Substitutions in a nanobody against a Planctomycetota PepSY domain-containing protein

A tryptophan with several arginines close by marks this site on the target, a PepSY domain-containing protein from Planctomycetota. The site lies mostly on strands and offers a binder both hydrophobic surface and positive charge. All the structures and binding outcomes described here were computed, and none was measured.

Target sequence: MAAQKQEEKHPDHDKPVHPQMNGIVGEQVMHQLGQPSGLLRVQVRKLWEDRYRVNIFVGVDAACATVAHSYFLVVDGEGKIVASTPKITRKY

Starting nanobody (VHH): QVQLQESGGGLVQPGGSLRLSCAASGSISSINNLGWYRQPPGKQREWVATILREGSIYYADSVKGRFAISRDNAKNTVYLQMNDLKPEDTAVYYCNADSPSGESWGQGTQVTVSS

Structure prediction before any mutation:
């Protein structure tokens, strides 16, 4: 193994970034959940294949942000949520 | 960010077993997704197994029934028990952790299944 950090020489573990799909997935989560008070950020992470994690950050500002909701998602090829863990229910 | 280090790889005959370990530099109890990926020779990295913080476990079809992912939060370690190994399981195996603050990868451990 080379002495260089593998993370800098590790392009094969990079996951593709799909900005349009992330937006589609995040908007569906928010549509189903509702918008909490103090919403700061909807973070969408592609994990593997058609699997995603969405984290909903809330707080008065970024220094006080907490994750109010976190969902593991299965989506179809068009970005429709077909399963979530936990189930997304309207809370707002 | 948690740092991850894999171990337990090696050379094994078809039908054999290996147990991979992934030691984390800090607590894994709050990490949302913990998983294993592998990169076979000349191929792209592919997903193998994931265990969620909530306890749900998922496997790639190619390993279902043969591999078992688990974790020990007290030891901050993730495991992959690999049974009935086949030549097509030959790959570098990587541990992965995903949390709101970021994603971490280990450096990988080589598994070679050969007669």

Residues are numbered sequentially along each chain, not by an antibody scheme. In the starting model, the binder's Trp47, Thr50 and Tyr58 gathered around target Trp48, while its Leu52 and Tyr58 lay against target Phe72. Binder Glu54 and Asp98 formed salt bridges with target Arg53 and Arg45, respectively. Each design below was made from the best one so far, called the parent, and compared with it.

1. P100Y, in CDR3, scored above the starting nanobody and became the parent. Pro100 had rested on target Asn55 and Val67, with backbone hydrogen bonds to target Gln43 and Arg45. Tyrosine kept all of these except the bond to Arg45, and the pose shifted. A larger side chain may have covered this patch better, but the contacts alone did not explain the gain.

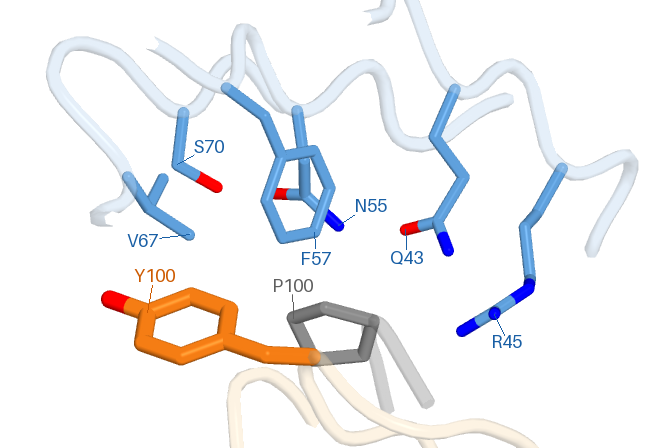
P100Y near target Gln43, Arg45, Asn55 and Val67, with the old side chain in gray, the new one in orange and target residues in blue. Only one of the repeated predictions is pictured each time, with dashes for its possible hydrogen bonds; the text goes by what most predictions agree on, which may be fewer bonds.

2. Y58W, in CDR2, was predicted to bind far worse and was dropped. Tyr58 had lain against target Trp48 and Phe72, whereas the tryptophan variant could not be placed reliably on the target. The bulkier indole may not have fitted with the neighbors and pose of this parent.

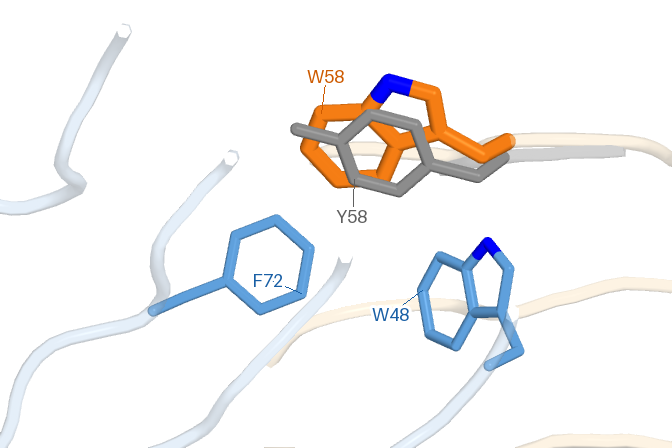
Y58W laid onto the parent's pose, beside target Trp48 and Phe72.

3. With Y58M/Y100M, predicted binding was weaker, and the parent stayed. The nanobody took a different pose, in which residue 58 left target Trp48 and Phe72 for Pro86. Residue 100 left target Gln43, Asn55 and Val67 for Arg41, Phe57 and Ala62, with a backbone hydrogen bond to Arg41. Flexible methionines may have located the loops less well than flat rings, though neither substitution was tested alone.

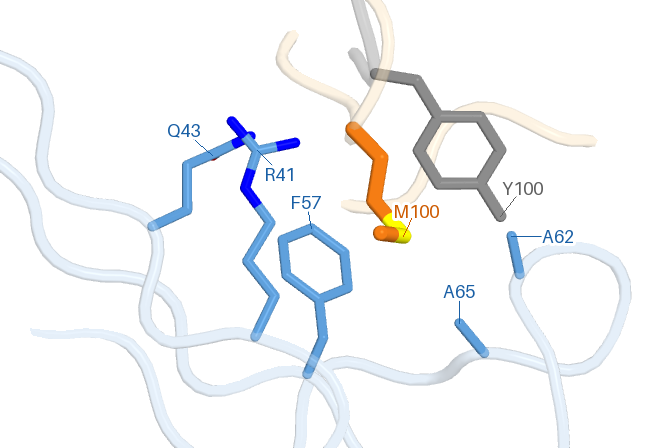
Y100M with the parent laid onto the new pose, near target Arg41, Gln43, Phe57 and Ala62.

4. G102Y/E103I, in CDR3, scored far below the parent and was not kept. Both original residues had only grazed target Arg45. Tyr102 did the same, Ile103 made fuller contact with it, and binder Asp98 lost its contact with target Leu47. Losing either a flexible glycine or a negative charge near an arginine could have unsettled the loop.

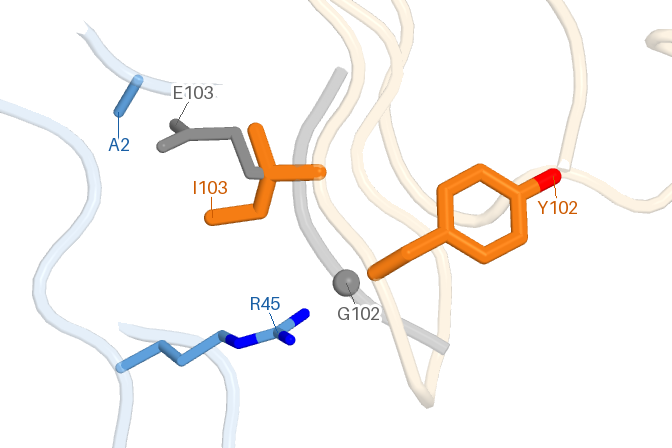
G102Y/E103I with the parent laid onto the new pose, showing target Ala2 and Arg45.

5. D98Q, also in CDR3, made predicted binding much weaker and was discarded. Asp98 had paired with target Arg45 and touched target Leu47, and with glutamine no dependable binding mode emerged. Glutamine can hydrogen bond but is longer and neutral, which suggests that the charge or short reach of aspartate mattered.

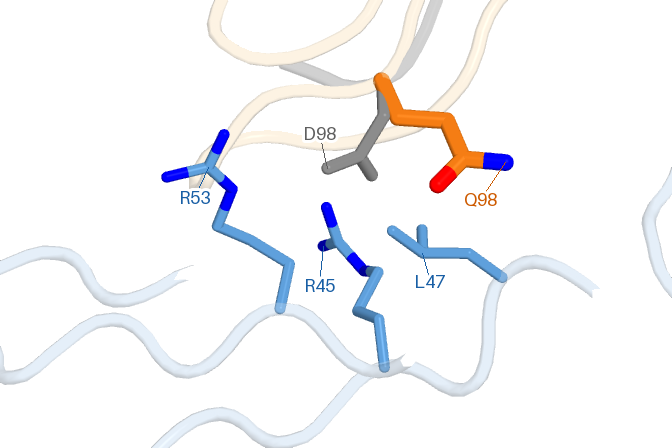
D98Q laid onto the parent's pose, with target Arg45, Leu47 and Arg53.

6. D98S scored far below the parent, so Asp98 stayed. Serine cannot form the salt bridge to target Arg45, and the nanobody's position was again uncertain. Since both a small and a larger neutral polar residue fared badly, the missing carboxylate was the likeliest cause.

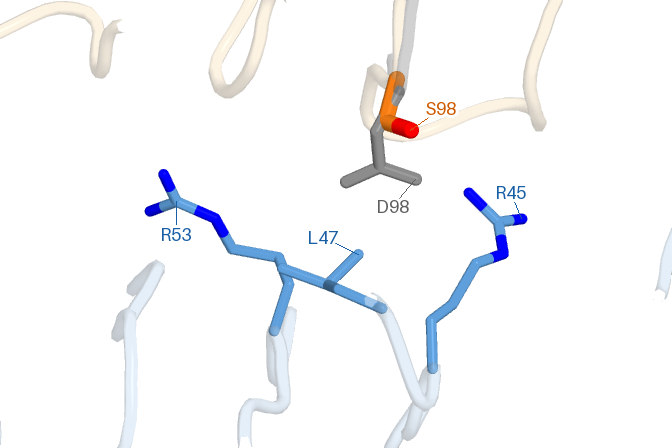
D98S on the parent's pose, near target Arg45, Leu47 and Arg53.

7. The N32T/Y58M design was predicted to bind much worse and was set aside. In the parent, Asn32 of CDR1 had leaned on target Arg53 and made a backbone hydrogen bond to it, while Tyr58 met target Trp48 and Phe72. The new complex was too uncertain to show what replaced these contacts or which substitution was responsible.

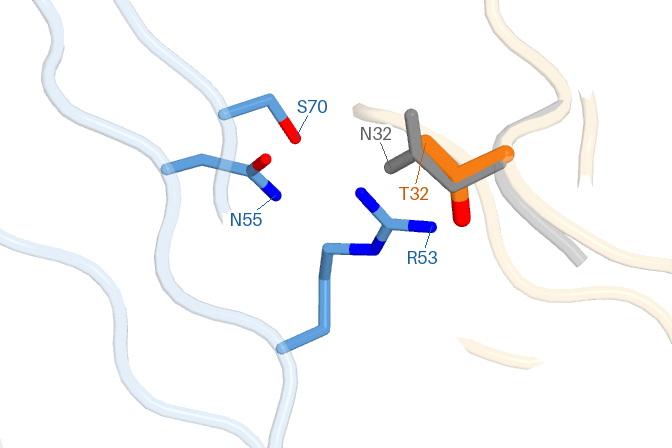
N32T laid onto the parent's pose, with target Arg53, Asn55 and Ser70.

8. For N96W, in CDR3, predicted binding was far weaker, and the parent was retained. Asn96 had made no consistent contact with the target, yet the variant had no well-defined pose. Lost contacts could not explain this, although the large ring may have crowded the nanobody's own loops.

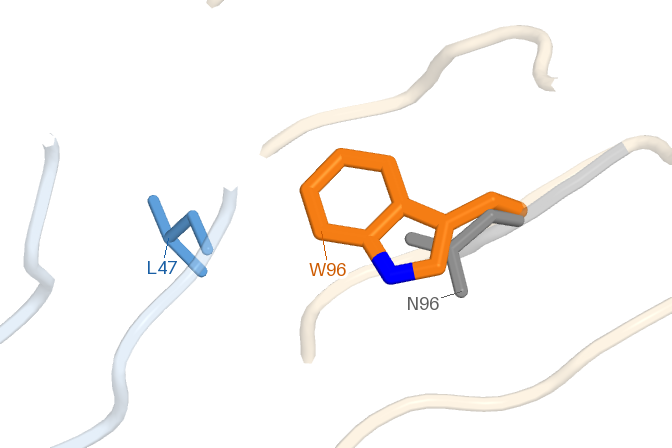
N96W on the parent's pose, with target Leu47.

9. L52I/E54L, in CDR2, scored far below the parent and was dropped. Leu52 had touched target Phe72, and Glu54 had bridged to target Arg53 while resting on Thr85. The variant gave no trustworthy placement. Leucine cannot pair with an arginine's charge, making the lost salt bridge a plausible cause, but this design did not separate the substitutions.

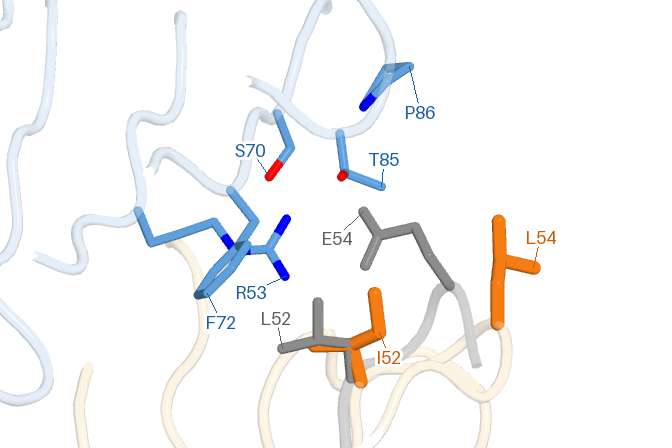
L52I/E54L laid onto the parent's pose, near target Arg53, Phe72 and Thr85.

10. N32I/Y100P/S101D was predicted to bind far worse and was not carried forward. Asn32 had engaged target Arg53, Tyr100 had met target Gln43, Asn55 and Val67, and Ser101 had had no regular partner. No new contacts could be assigned with confidence. Isoleucine, like the threonine in design 7, branches close to the backbone and may suit position 32 poorly, but both came with other substitutions.

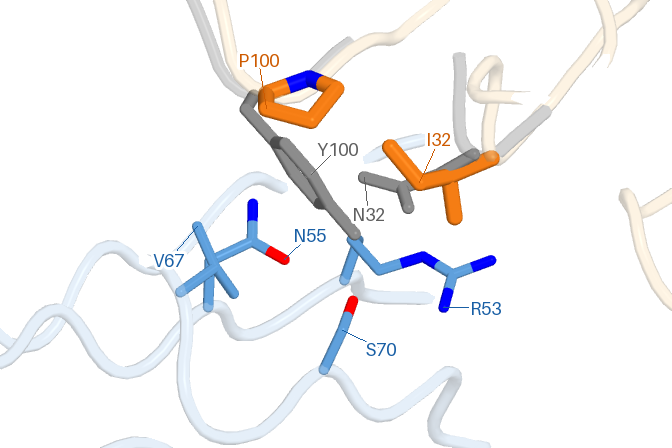
N32I and Y100P on the parent's pose, with target Arg53, Asn55, Val67 and Ser70.

11. With L52A/D98L, predicted binding was much weaker, and the parent stood. The model did not settle on a clear complex. Alanine offered less surface where Leu52 had met target Phe72, and leucine removed the charge that Asp98 had paired with target Arg45. Going by designs 5 and 6, losing the aspartate was probably enough by itself.

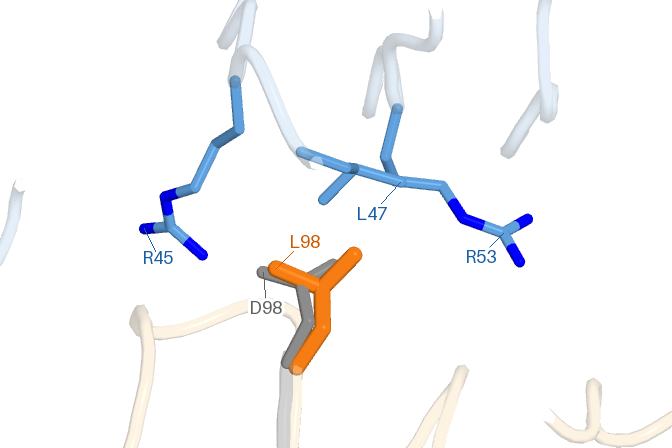
D98L laid onto the parent's pose, beside target Arg45, Leu47 and Arg53.

12. S99L/G102V scored far below the parent and was discarded. Ser99 and Gly102 had only brushed target Arg45, yet their replacement left the pose unresolved. Such light contacts did not account for the drop. As in design 4, CDR3 may have needed a small or flexible residue to hold its shape.

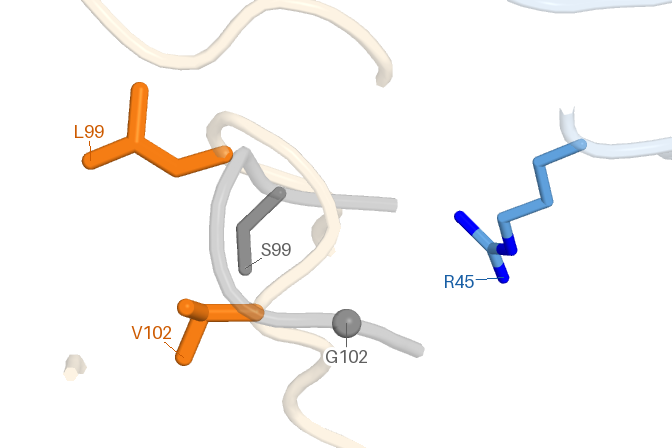
S99L/G102V beside target Arg45.

13. N33D/L52I was predicted to bind better and became the parent. In CDR1, the hydrogen bond from Asn33 to target Arg53 turned into a salt bridge from Asp33, while Ile52 kept leucine's contact with target Phe72. The pose shifted, bringing binder Tyr37 against target Lys15 and binder Glu103 into a salt bridge with that lysine. Aspartate adds charge with almost no change in shape, a reasonable explanation for the gain, although it was not tested alone.

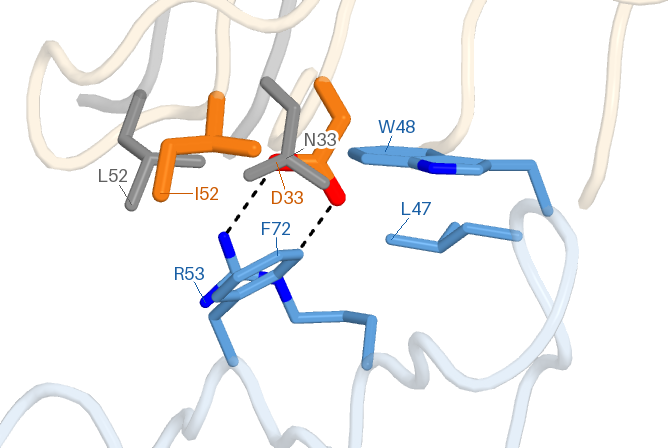
N33D/L52I with target Leu47, Trp48, Arg53 and Phe72.

14. N32Y/Y58W/Y100P scored above the parent and replaced it. Asn32 had touched only target Arg53, whereas Tyr32 also reached Asn55 and Ser70. Trp58 kept target Trp48 and Phe72 and added Arg51. The restored Pro100 matched the contacts tyrosine had made in this parent, with target Gln43, Asn55, Phe57 and Val67, and the contacts with target Lys15 disappeared. Broad rings can lie along arginines and other aromatics, so wider coverage may have helped. Y58W alone had scored far below its parent in design 2, which suggests that its effect depended on the surrounding residues.

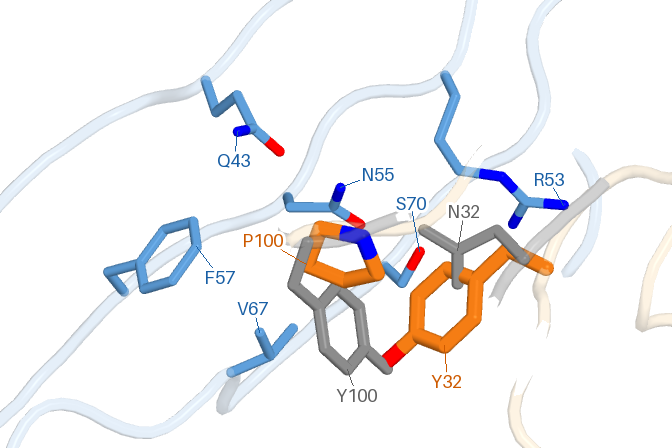
N32Y and Y100P among target Gln43, Arg53, Asn55, Phe57, Val67 and Ser70.

15. I52V scored about level with the parent, and Ile52 was kept. Valine preserved the contact with target Phe72 and also touched target Trp48. The position apparently tolerated a slightly smaller branched hydrophobic residue, and the added contact brought no clear benefit.

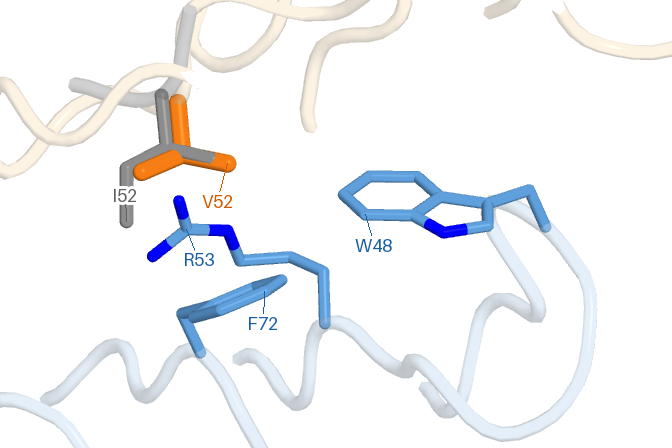
I52V near target Trp48, Arg53 and Phe72.

16. Y32F/S99T gave weaker predicted binding and was not adopted. Phe32 met target Arg53, Asn55 and Ser70 as tyrosine had, and Thr99, like serine, only skimmed target Arg45. The pose shifted, however, so that binder Asp33 lost target Leu47 and binder Pro100 lost target Asn55. Either the missing hydroxyl at 32 or the added methyl at 99 could have moved the loops.

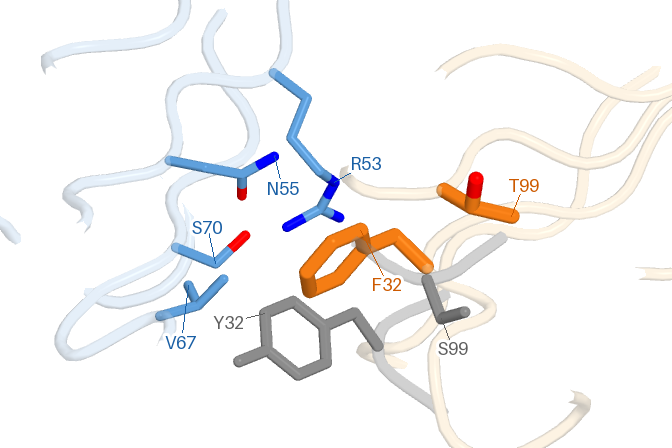
Y32F/S99T with target Arg53, Asn55, Val67 and Ser70.

Design 14 was the best overall, scoring far above the start with a confidently predicted interface. Its net substitutions were N32Y/N33D/L52I/Y58W, since position 100 had returned to proline.

Final nanobody: QVQLQESGGGLVQPGGSLRLSCAASGSISSIYDLGWYRQPPGKQREWVATIIREGSIWYADSVKGRFAISRDNAKNTVYLQMNDLKPEDTAVYYCNADSPSGESWGQGTQVTVSS

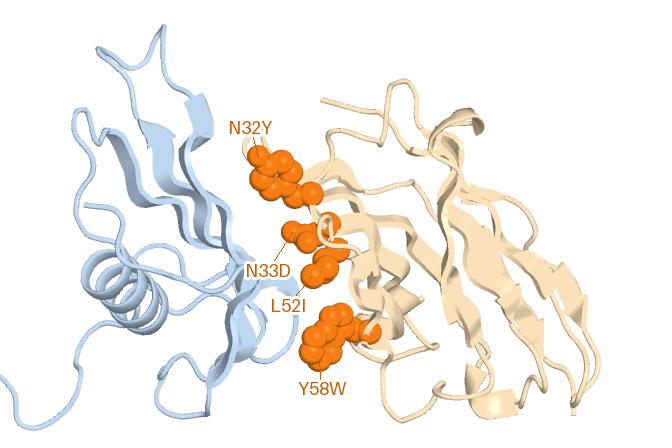
The final complex, with the target in pale blue, the binder in pale orange and side chains that differ from the start as orange spheres.

The predictions favor a binder that meets the target's arginines with acidic side chains: Asp98 for target Arg45, and Asp33 and Glu54 for target Arg53. The case for Asp98 is the clearest, because it was replaced on its own. They also favor covering target Trp48 and Phe72 with binder Trp47, Thr50, a branched hydrophobic residue at 52 and an aromatic at 58, where tryptophan suited only the later background. Binder Tyr32 spans target Arg53, Asn55 and Ser70, and binder Tyr37 hydrogen bonds to the backbone of target Leu47. Proline or tyrosine at 100 can cover target Asn55, Phe57 and Val67 while its backbone bonds to Gln43. The predictions argue against neutralizing binder Asp98 or putting a large ring at 96. Less directly, since these came in combinations, they disfavor removing the binder's charge at 54, placing methionine at 58 or threonine or isoleucine at 32, and enlarging Ser99 or Gly102.